The starting design is a nanobody that finds no settled position on its target, a DUF3237 domain-containing protein from Fulvivirga imtechensis. Every structure and binding effect described here is inferred by computation, and none has been measured.

Target sequence: MNESALLFEEEVRLTNVKEYGFSWERFASGKEPIPAEGLRFDIHFEGDVSGDLVAGTIKGVDYLTVRADGRLFLQLYAAITTNDGAVISVTESGINDNGHLRLNMDFHANDDRYRWLNHKHVWGLGTVNFETGEVKIKGYHR

Starting nanobody: DVQLQESGGGLVQAGGSLRLSCAASGSVSRFLVMGWWRQAPGKEREFVARIDKKGTTDLADSVKGRFTISIDSAENTLALQMNRLKPEDTAVYYCFAFNAQFYWGQGTQVTVSS

Backbone model:
């Protein structure tokens, strides 16, 4: 099954973390148990998308859930502003395991130049470095 | 996949010493924080010690001055040196590591007799 082709690369930085009563620092310290209800963070990000068919900037939010067992579940909503002026909606979901991201990506575009994205099954593989805030993702399609 | 394996637990008389080790699958250098928690019978788990990538350590007040945490890069292990052990140090000791999420070992029993 020869199905994976690189569609684009993202290089983004985490810019802000919204907390809901339990700080990111306390979570990452290793000094406290995760509460039974888990934790929630909104992690803002922005950066660049590069690719032959899609290029521009991206800005969005990861509505991150931390389960009581410590597993991370990601739900992202973002917008790509292409170099030629289109705005594309991106919704992503997946996991972060040991800094390795595995994401499903859904696009919505009404601009004729990018409507072909509506018909693509795209998944992302990437890395996140919480120490530096650097995130690199490769989006693949079939 | 991250696997953590503790060793070095056992029975020791009060005043004695033990050294716990935690081996990791893959390099310990990839973790932002490593450390130890413990759980005594019938009690909640409690924090013991942590060490970050810069080598900065933090220990629970109950073990300061008696326990030392370190990373042995050559052996690819986290260590906990426990000196002047007391009966209240009796517990299962769990190794943990953090990078994006927490990983835990299965624990090793430490028993301190009077």
């Amino acid at each position: 099954m020869n199905e994976s082709a690189l569609l684009f690369e993202e290089e983004v930085r985490l810019t802000n973390v919204k907390e809901y009563g339990f700080s990111w620092e306390r979570f990452a310290s290793g000094k406290e148990p995760i509460p039974a209800e888990g934790l929630r963070f909104d992690i803002h990000f922005e950066g660049d998308v590069s690719g032959d068919l899609v290029a521009g900037t991206i800005k969005g939010v990861d509505y991150l859930t931390v389960r009581a067992d410590g597993r991370l579940f990601l739900q992202l909503y973002a917008a790509i502003t292409t170099n030629d002026g289109a705005v594309i909606s991106v919704t992503e979901s997946g996991i972060n395991d040991n800094g390795h991201l595995r994401l499903n990506m859904d696009f919505h575009a009404n601009d004729d130049r990018y409507r072909w994205l509506n018909h693509k099954h795209v998944w992302g593989l990437g890395t996140v470095n919480f120490e530096t805030g650097e995130v690199k993702i490769k989006g693949y399609h079939r | 996949d991250v696997q953590l394996q503790e060793s070095g637990g056992g029975l020791v008389q009060a005043g004695g010493s033990l050294r716990l080790s935690c081996a990791a699958s893959g390099s310990v250098s990839r973790f932002l924080v490593m450390g130890w928690w413990r759980q005594a019978p019938g009690k909640e788990r409690e924090f013991v010690a942590r060490i970050d990538k810069k080598g900065t350590t933090d220990l629970a007040d109950s073990v300061k001055g008696r326990f030392t945490i370190s990373i042995d890069s050559a052996e690819n292990t986290l260590a906990l040196q426990m000196n002047r052990l007391k009966p209240e140090d009796t517990a299962v000791y769990y190794c943990f590591a953090f990078n994006a999420q927490f990983y835990w070992g299965q624990g090793t029993q430490v028993t301190v007799s009077s």

Residues are numbered sequentially along each chain, without an antibody numbering scheme. Each variant is made from the baseline, the best design so far.

## Q101M and Y103H

With no reliable contacts to go on, what comes of Q101M and Y103H in the binder's CDR3 loop? The variant is expected to be a weaker binder, so the start remains the baseline. Neither design docks convincingly, which leaves the difference unexplained.

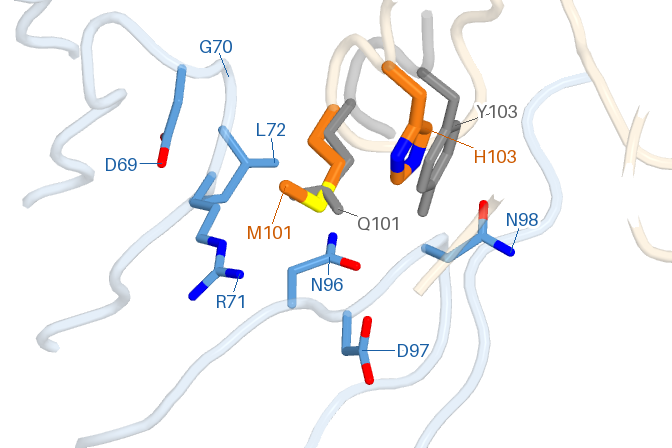
Q101M and Y103H near target R71, L72, D97 and N98, with old side chains gray, new ones orange and target residues blue. The close-ups each come from a single predicted structure, whose polar contacts are dashed; some don't hold up in repeat predictions, and the text doesn't count them.

## A100G

CDR3's A100 also lacks defined contacts, so how much can removing its methyl group with A100G matter? A great deal: this is expected to be a far stronger binder, and it becomes the baseline. The nanobody now docks, with G100 brushing target F27, L72 and F130. Glycine probably helps by fitting a tight space or letting the loop bend.

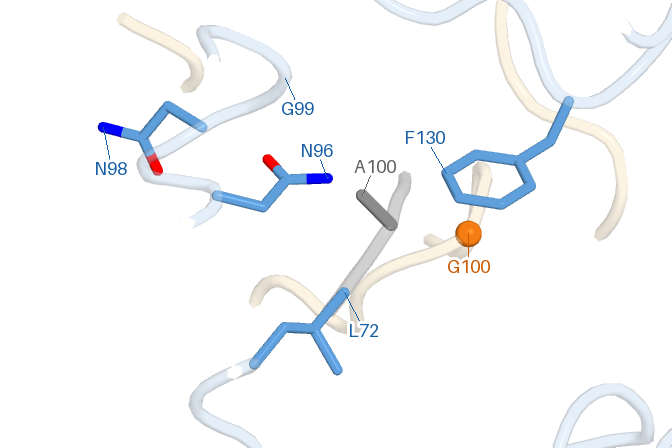
A100G near target L72 and F130.

## F102E

Binder F102, in CDR3, rests against target F27, A28 and G30. What happens when F102E puts a charge there? A much weaker binder is expected. The docking becomes uncertain, plausibly because a carboxylate cannot replace a ring on this largely nonpolar patch.

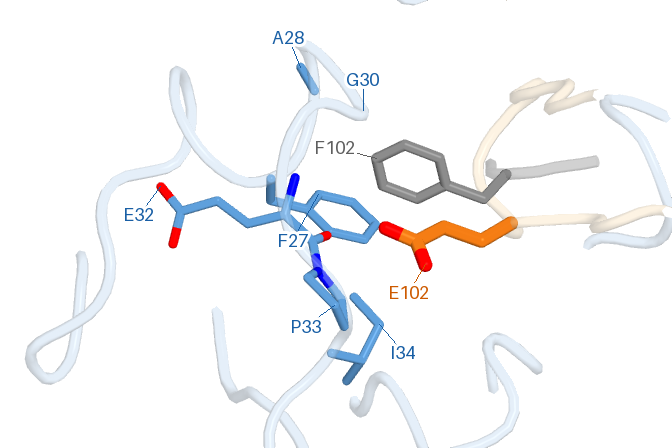
F102E near target F27, A28 and G30.

## Y103E

And the same substitution next door, Y103E, where the tyrosine lies against target N98? Expected binding is essentially unchanged, and the baseline stays. E103 sits near the like charge of target D97, yet is tolerated, suggesting that this position contributes little at this stage.

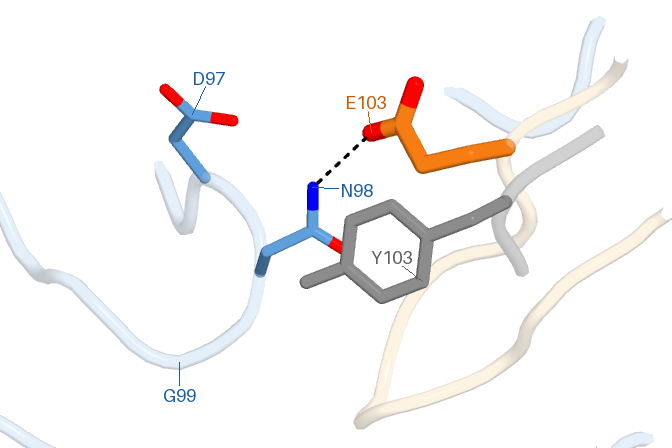
Y103E near target D97 and N98.

## F96V

CDR3's F96 leans on target G30. Can the smaller valine of F96V do that job? The variant is expected to bind far more weakly. It has no dependable placement, perhaps because valine is too short to reach a glycine, which offers only backbone.

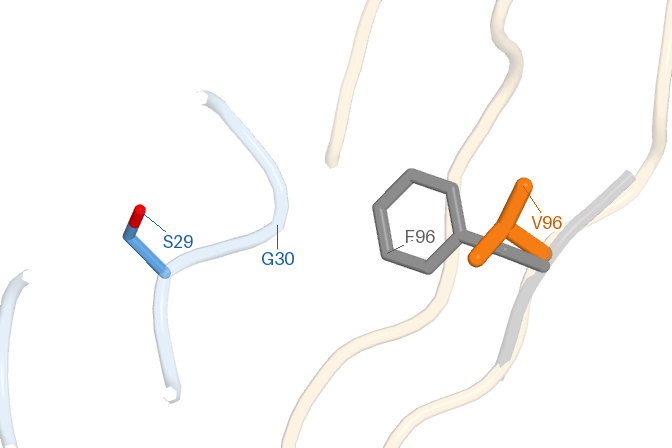
F96V, overlaid on the baseline's pose, near target S29 and G30.

## F96L

What about F96L, with leucine facing target G30 instead? This is expected to be a weaker binder than the baseline, though the loss is smaller than with valine. L96 only grazes G30. The order phenylalanine, leucine, valine suggests that reach and a broad face matter here.

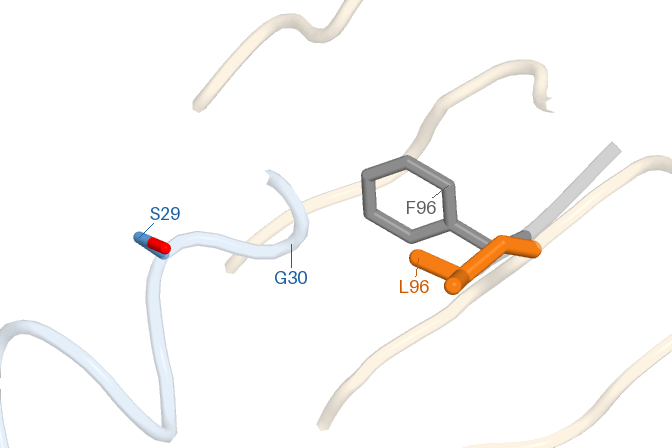
F96L near target S29 and G30.

## G100R

Binder G100 makes light contact with target F27, L72 and F130. What would the long, charged side chain of G100R do? It is expected to make a far weaker binder. The defined pose disappears, consistent with little room among these hydrophobic residues.

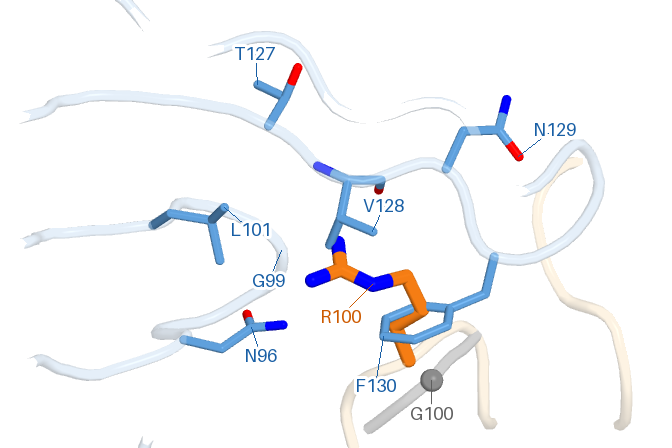
G100R, overlaid on the baseline's pose, near target N96, G99 and F130.

## F98W and F102Y

In CDR3, F98 touches target F27 and A28, while F102 touches both of these and G30. How do F98W and F102Y fare together? The pair is expected to give a stronger binder, and both edits enter the baseline.

Binder W98 extends its contact to target W24. Binder Y102 hydrogen-bonds to the backbone of target F27 and G30 and reaches I34. Elsewhere, binder F47 meets target G30, and binder N99 hydrogen-bonds to target N98. Added ring surface and hydrogen bonding could both help, but this variant cannot separate the edits.

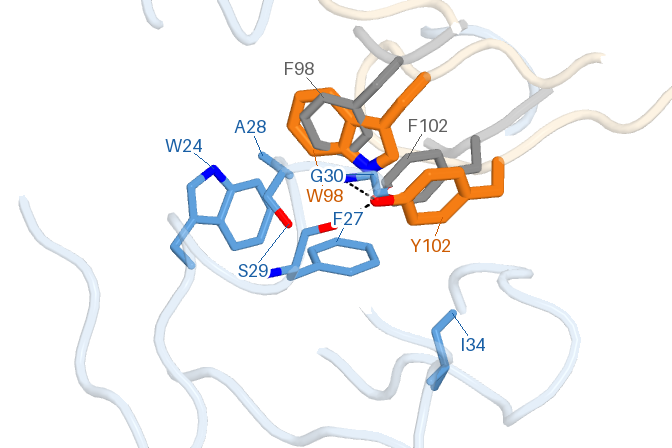
F98W and F102Y near target W24, F27, A28, G30 and I34.

## N99Y

What follows if N99Y replaces the CDR3 asparagine that hydrogen-bonds to target N98? A stronger binder is expected, and Y99 joins the baseline. It lies across target N98, G99 and F130 and hydrogen-bonds to the F130 backbone, while R30 in the binder's CDR1 takes up hydrogen bonding to N98. Tyrosine seems to suit this loop by combining a broad ring with a polar tip.

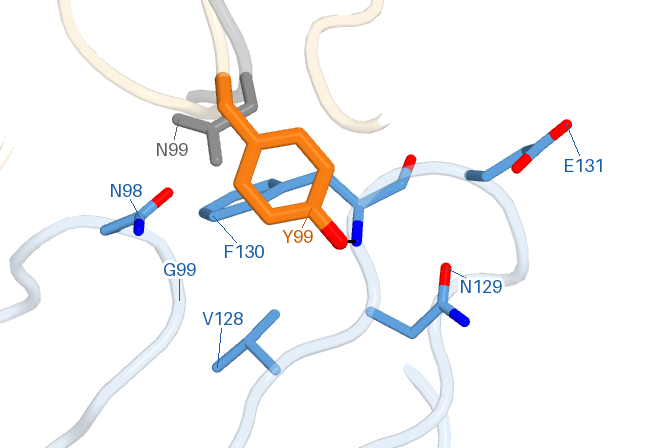
N99Y near target N98, G99 and F130.

## L32N and Y103M

CDR1's L32 sits against target F130 and E131, and binder Y103 now hydrogen-bonds to target D97 and the N98 backbone. What do L32N and Y103M do? Together they are expected to make a much weaker binder. No reliable pose remains. Losing leucine's nonpolar surface, tyrosine's hydroxyl or both could be responsible.

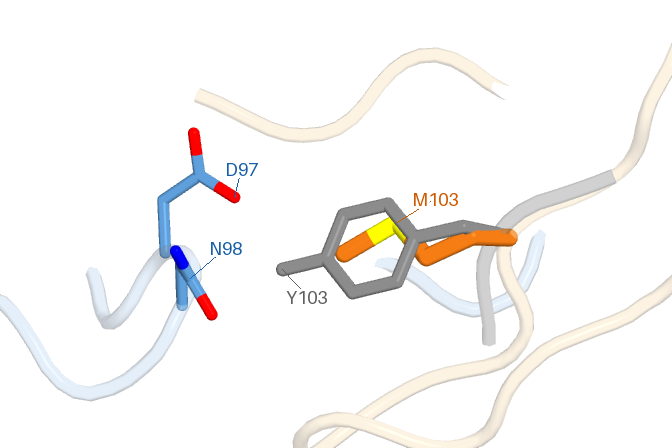
Y103M, overlaid on the baseline's pose, near target D97 and N98.

## L32K and K53Y

Beside binder L32's contact with target F130 and E131, K53 in CDR2 forms a salt bridge with E131. What if L32K and K53Y move the lysine from one loop to the other? Again, the variant is expected to be a far weaker binder.

Binder K32 takes over the salt bridge but misses target F130, and Y53 finds no consistent partner. The nanobody shifts, gaining hydrogen bonds elsewhere but losing the one from its R30 to target N98. Preserving the charge pair apparently cannot make up for the rearrangement.

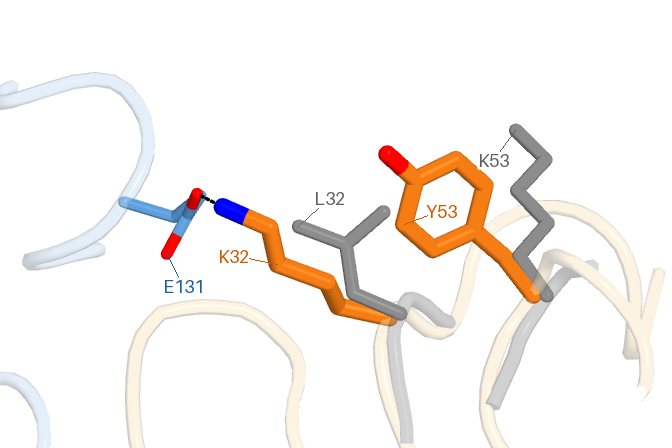
L32K and K53Y near target E131, with the baseline overlaid on the variant's pose.

## Y99F

Binder Y99 covers target N98, G99 and F130 and bonds to the F130 backbone. Does removing its hydroxyl with Y99F matter? It does, as a weaker binder is expected. F99 touches target G99, N129 and F130 but lacks the hydrogen bond. Binder R30 also releases target N98, and binder Y103 loses its bond to target D97, so the hydroxyl may help position its neighbours.

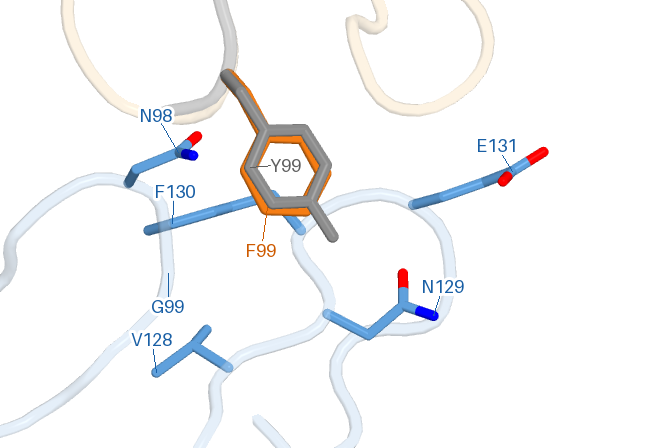
Y99F near target G99, N129 and F130.

## Y99E and Y103F

Binder Y99 bonds to target F130, and Y103 to target D97 and N98. What is the effect of Y99E with Y103F? The result is expected to be a weaker binder. E99 scarcely reaches F130, while F103 touches N98 without hydrogen bonding. Binder Q101 gains a bond to target N96, but binder R30 loses its bond to N98. Either edit could account for the decline.

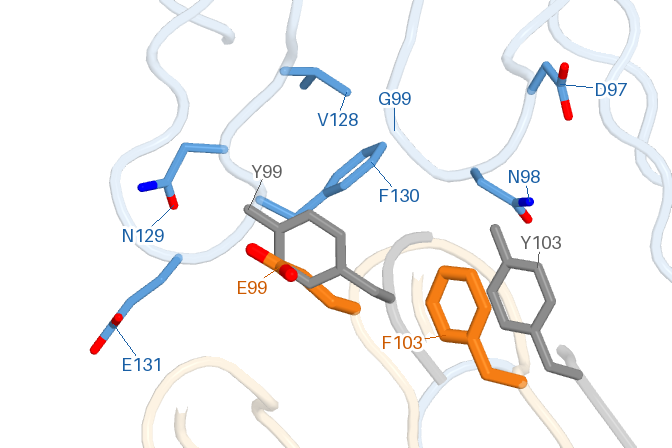
Y99E and Y103F near target D97, N98 and F130.

## Y99L

Could leucine, through Y99L, stand in for the tyrosine on target N98, G99 and F130? This variant is expected to be a much weaker binder. L99 only skims F130, binder R30 leaves N98, and binder L32 leaves F130. Hydrophobicity alone seems insufficient without the ring and hydroxyl.

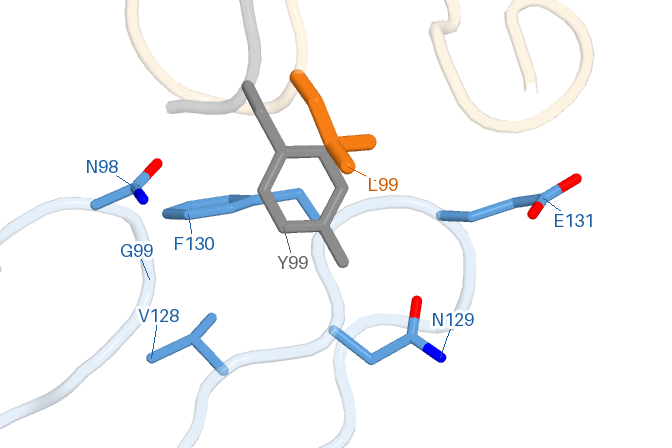
Y99L near target N98, G99 and F130.

## V33I and Y99H

CDR1's V33 lightly touches target A28 and S29, while binder Y99 spans target N98, G99 and F130. How do V33I and Y99H compare? A weaker binder is the expectation. I33 remains marginal. H99 keeps the F130 backbone bond and touches target N129, but leaves N98 and G99. The smaller ring may cover too little, although V33I could also contribute.

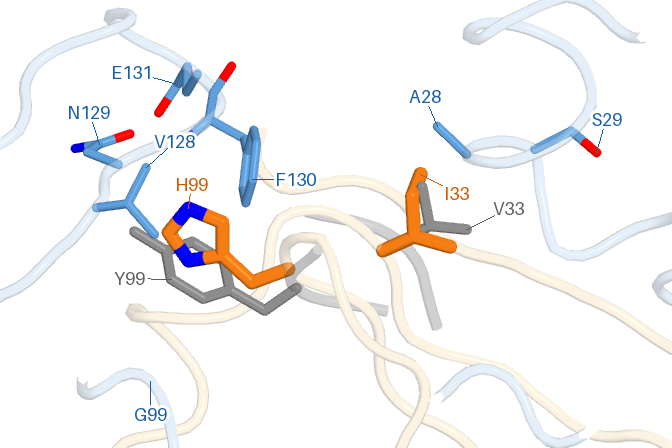
V33I and Y99H near target A28, S29, N129 and F130.

## G100A and Y103V

Binder G100 brushes target F27, L72 and F130, and Y103 bonds to target D97 and N98. Where do G100A and Y103V lead? They are expected to yield a weaker binder. A100 nestles against target W24 and F130, so alanine can fit in this design, but V103 has no lasting contact. Binder V2 and R30 also lose interactions with target N98. The cost cannot be assigned to either edit alone.

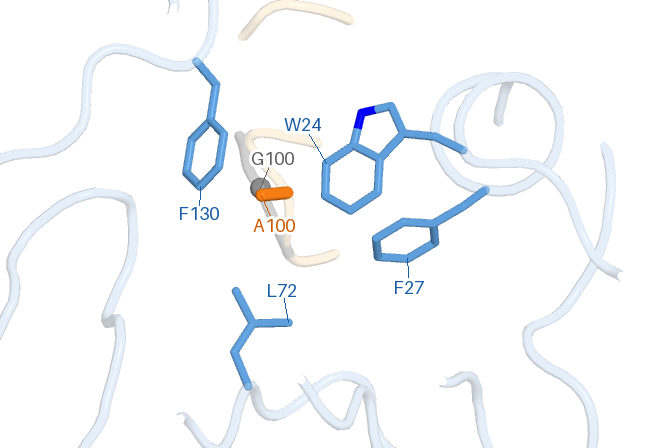
G100A near target W24, F27, L72 and F130.

## Y102F

Binder Y102 bonds to the backbone of target F27 and G30 and touches I34. What does reverting it with Y102F reveal, with binder W98 still present? The variant is expected to be a weaker binder. F102 stays against F27 and G30 but loses the hydrogen bonds and the I34 contact, and binder Q101 loses its bond to the target L72 backbone. The hydroxyl therefore appears to help in its own right.

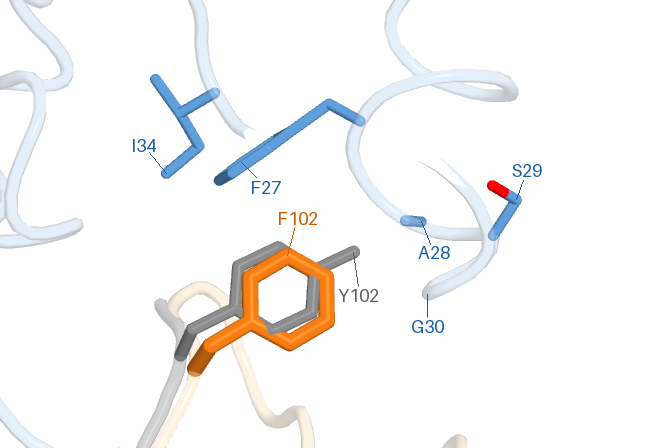
Y102F near target F27, G30 and I34.

## What this target wants

The best design carries F98W, N99Y, A100G and F102Y. It docks with confidence and is expected to be a far stronger binder than the start.

Final nanobody: DVQLQESGGGLVQAGGSLRLSCAASGSVSRFLVMGWWRQAPGKEREFVARIDKKGTTDLADSVKGRFTISIDSAENTLALQMNRLKPEDTAVYYCFAWYGQYYWGQGTQVTVSS

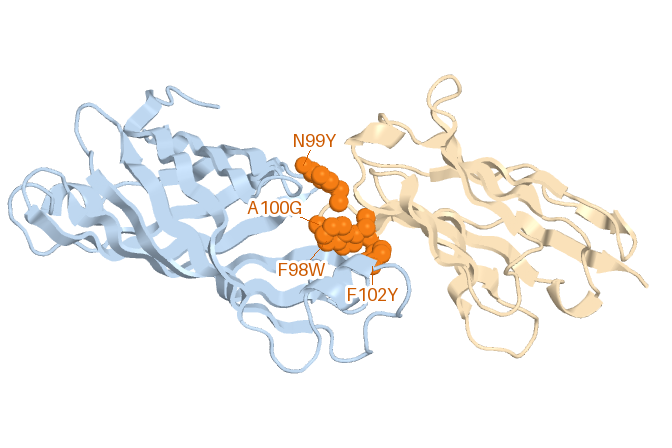
The final complex, with the target pale blue, the binder pale orange and the side chains that differ from the start as orange spheres.

The predictions favor an aromatic CDR3 against the target's W24–S29 helix and neighbouring loops. They favor phenylalanine at binder position 96 over target G30, and tyrosines at 99 and 102, whose rings cover surface while their hydroxyls appear to bond to backbone. Tryptophan at 98 reaches target W24, though its benefit was never isolated. Glycine is preferred at 100.

Around this core, the modelled interface uses binder R30 on target N98, L32 on target F130, and salt bridges from binder K53 and D58 to target E131 and K31, respectively. Binder W37, F47 and R50 meet the target's S29–P33 stretch. Binder Q101 and Y103 bond to target D97, although the evidence for needing tyrosine at 103 is mixed.

The predictions argue against smaller aliphatic residues at binder positions 96 and 99, arginine at 100, glutamate at 102, and removing the hydroxyl at 99 or 102. They also disfavor polar replacements for L32, though these were tried only alongside other edits.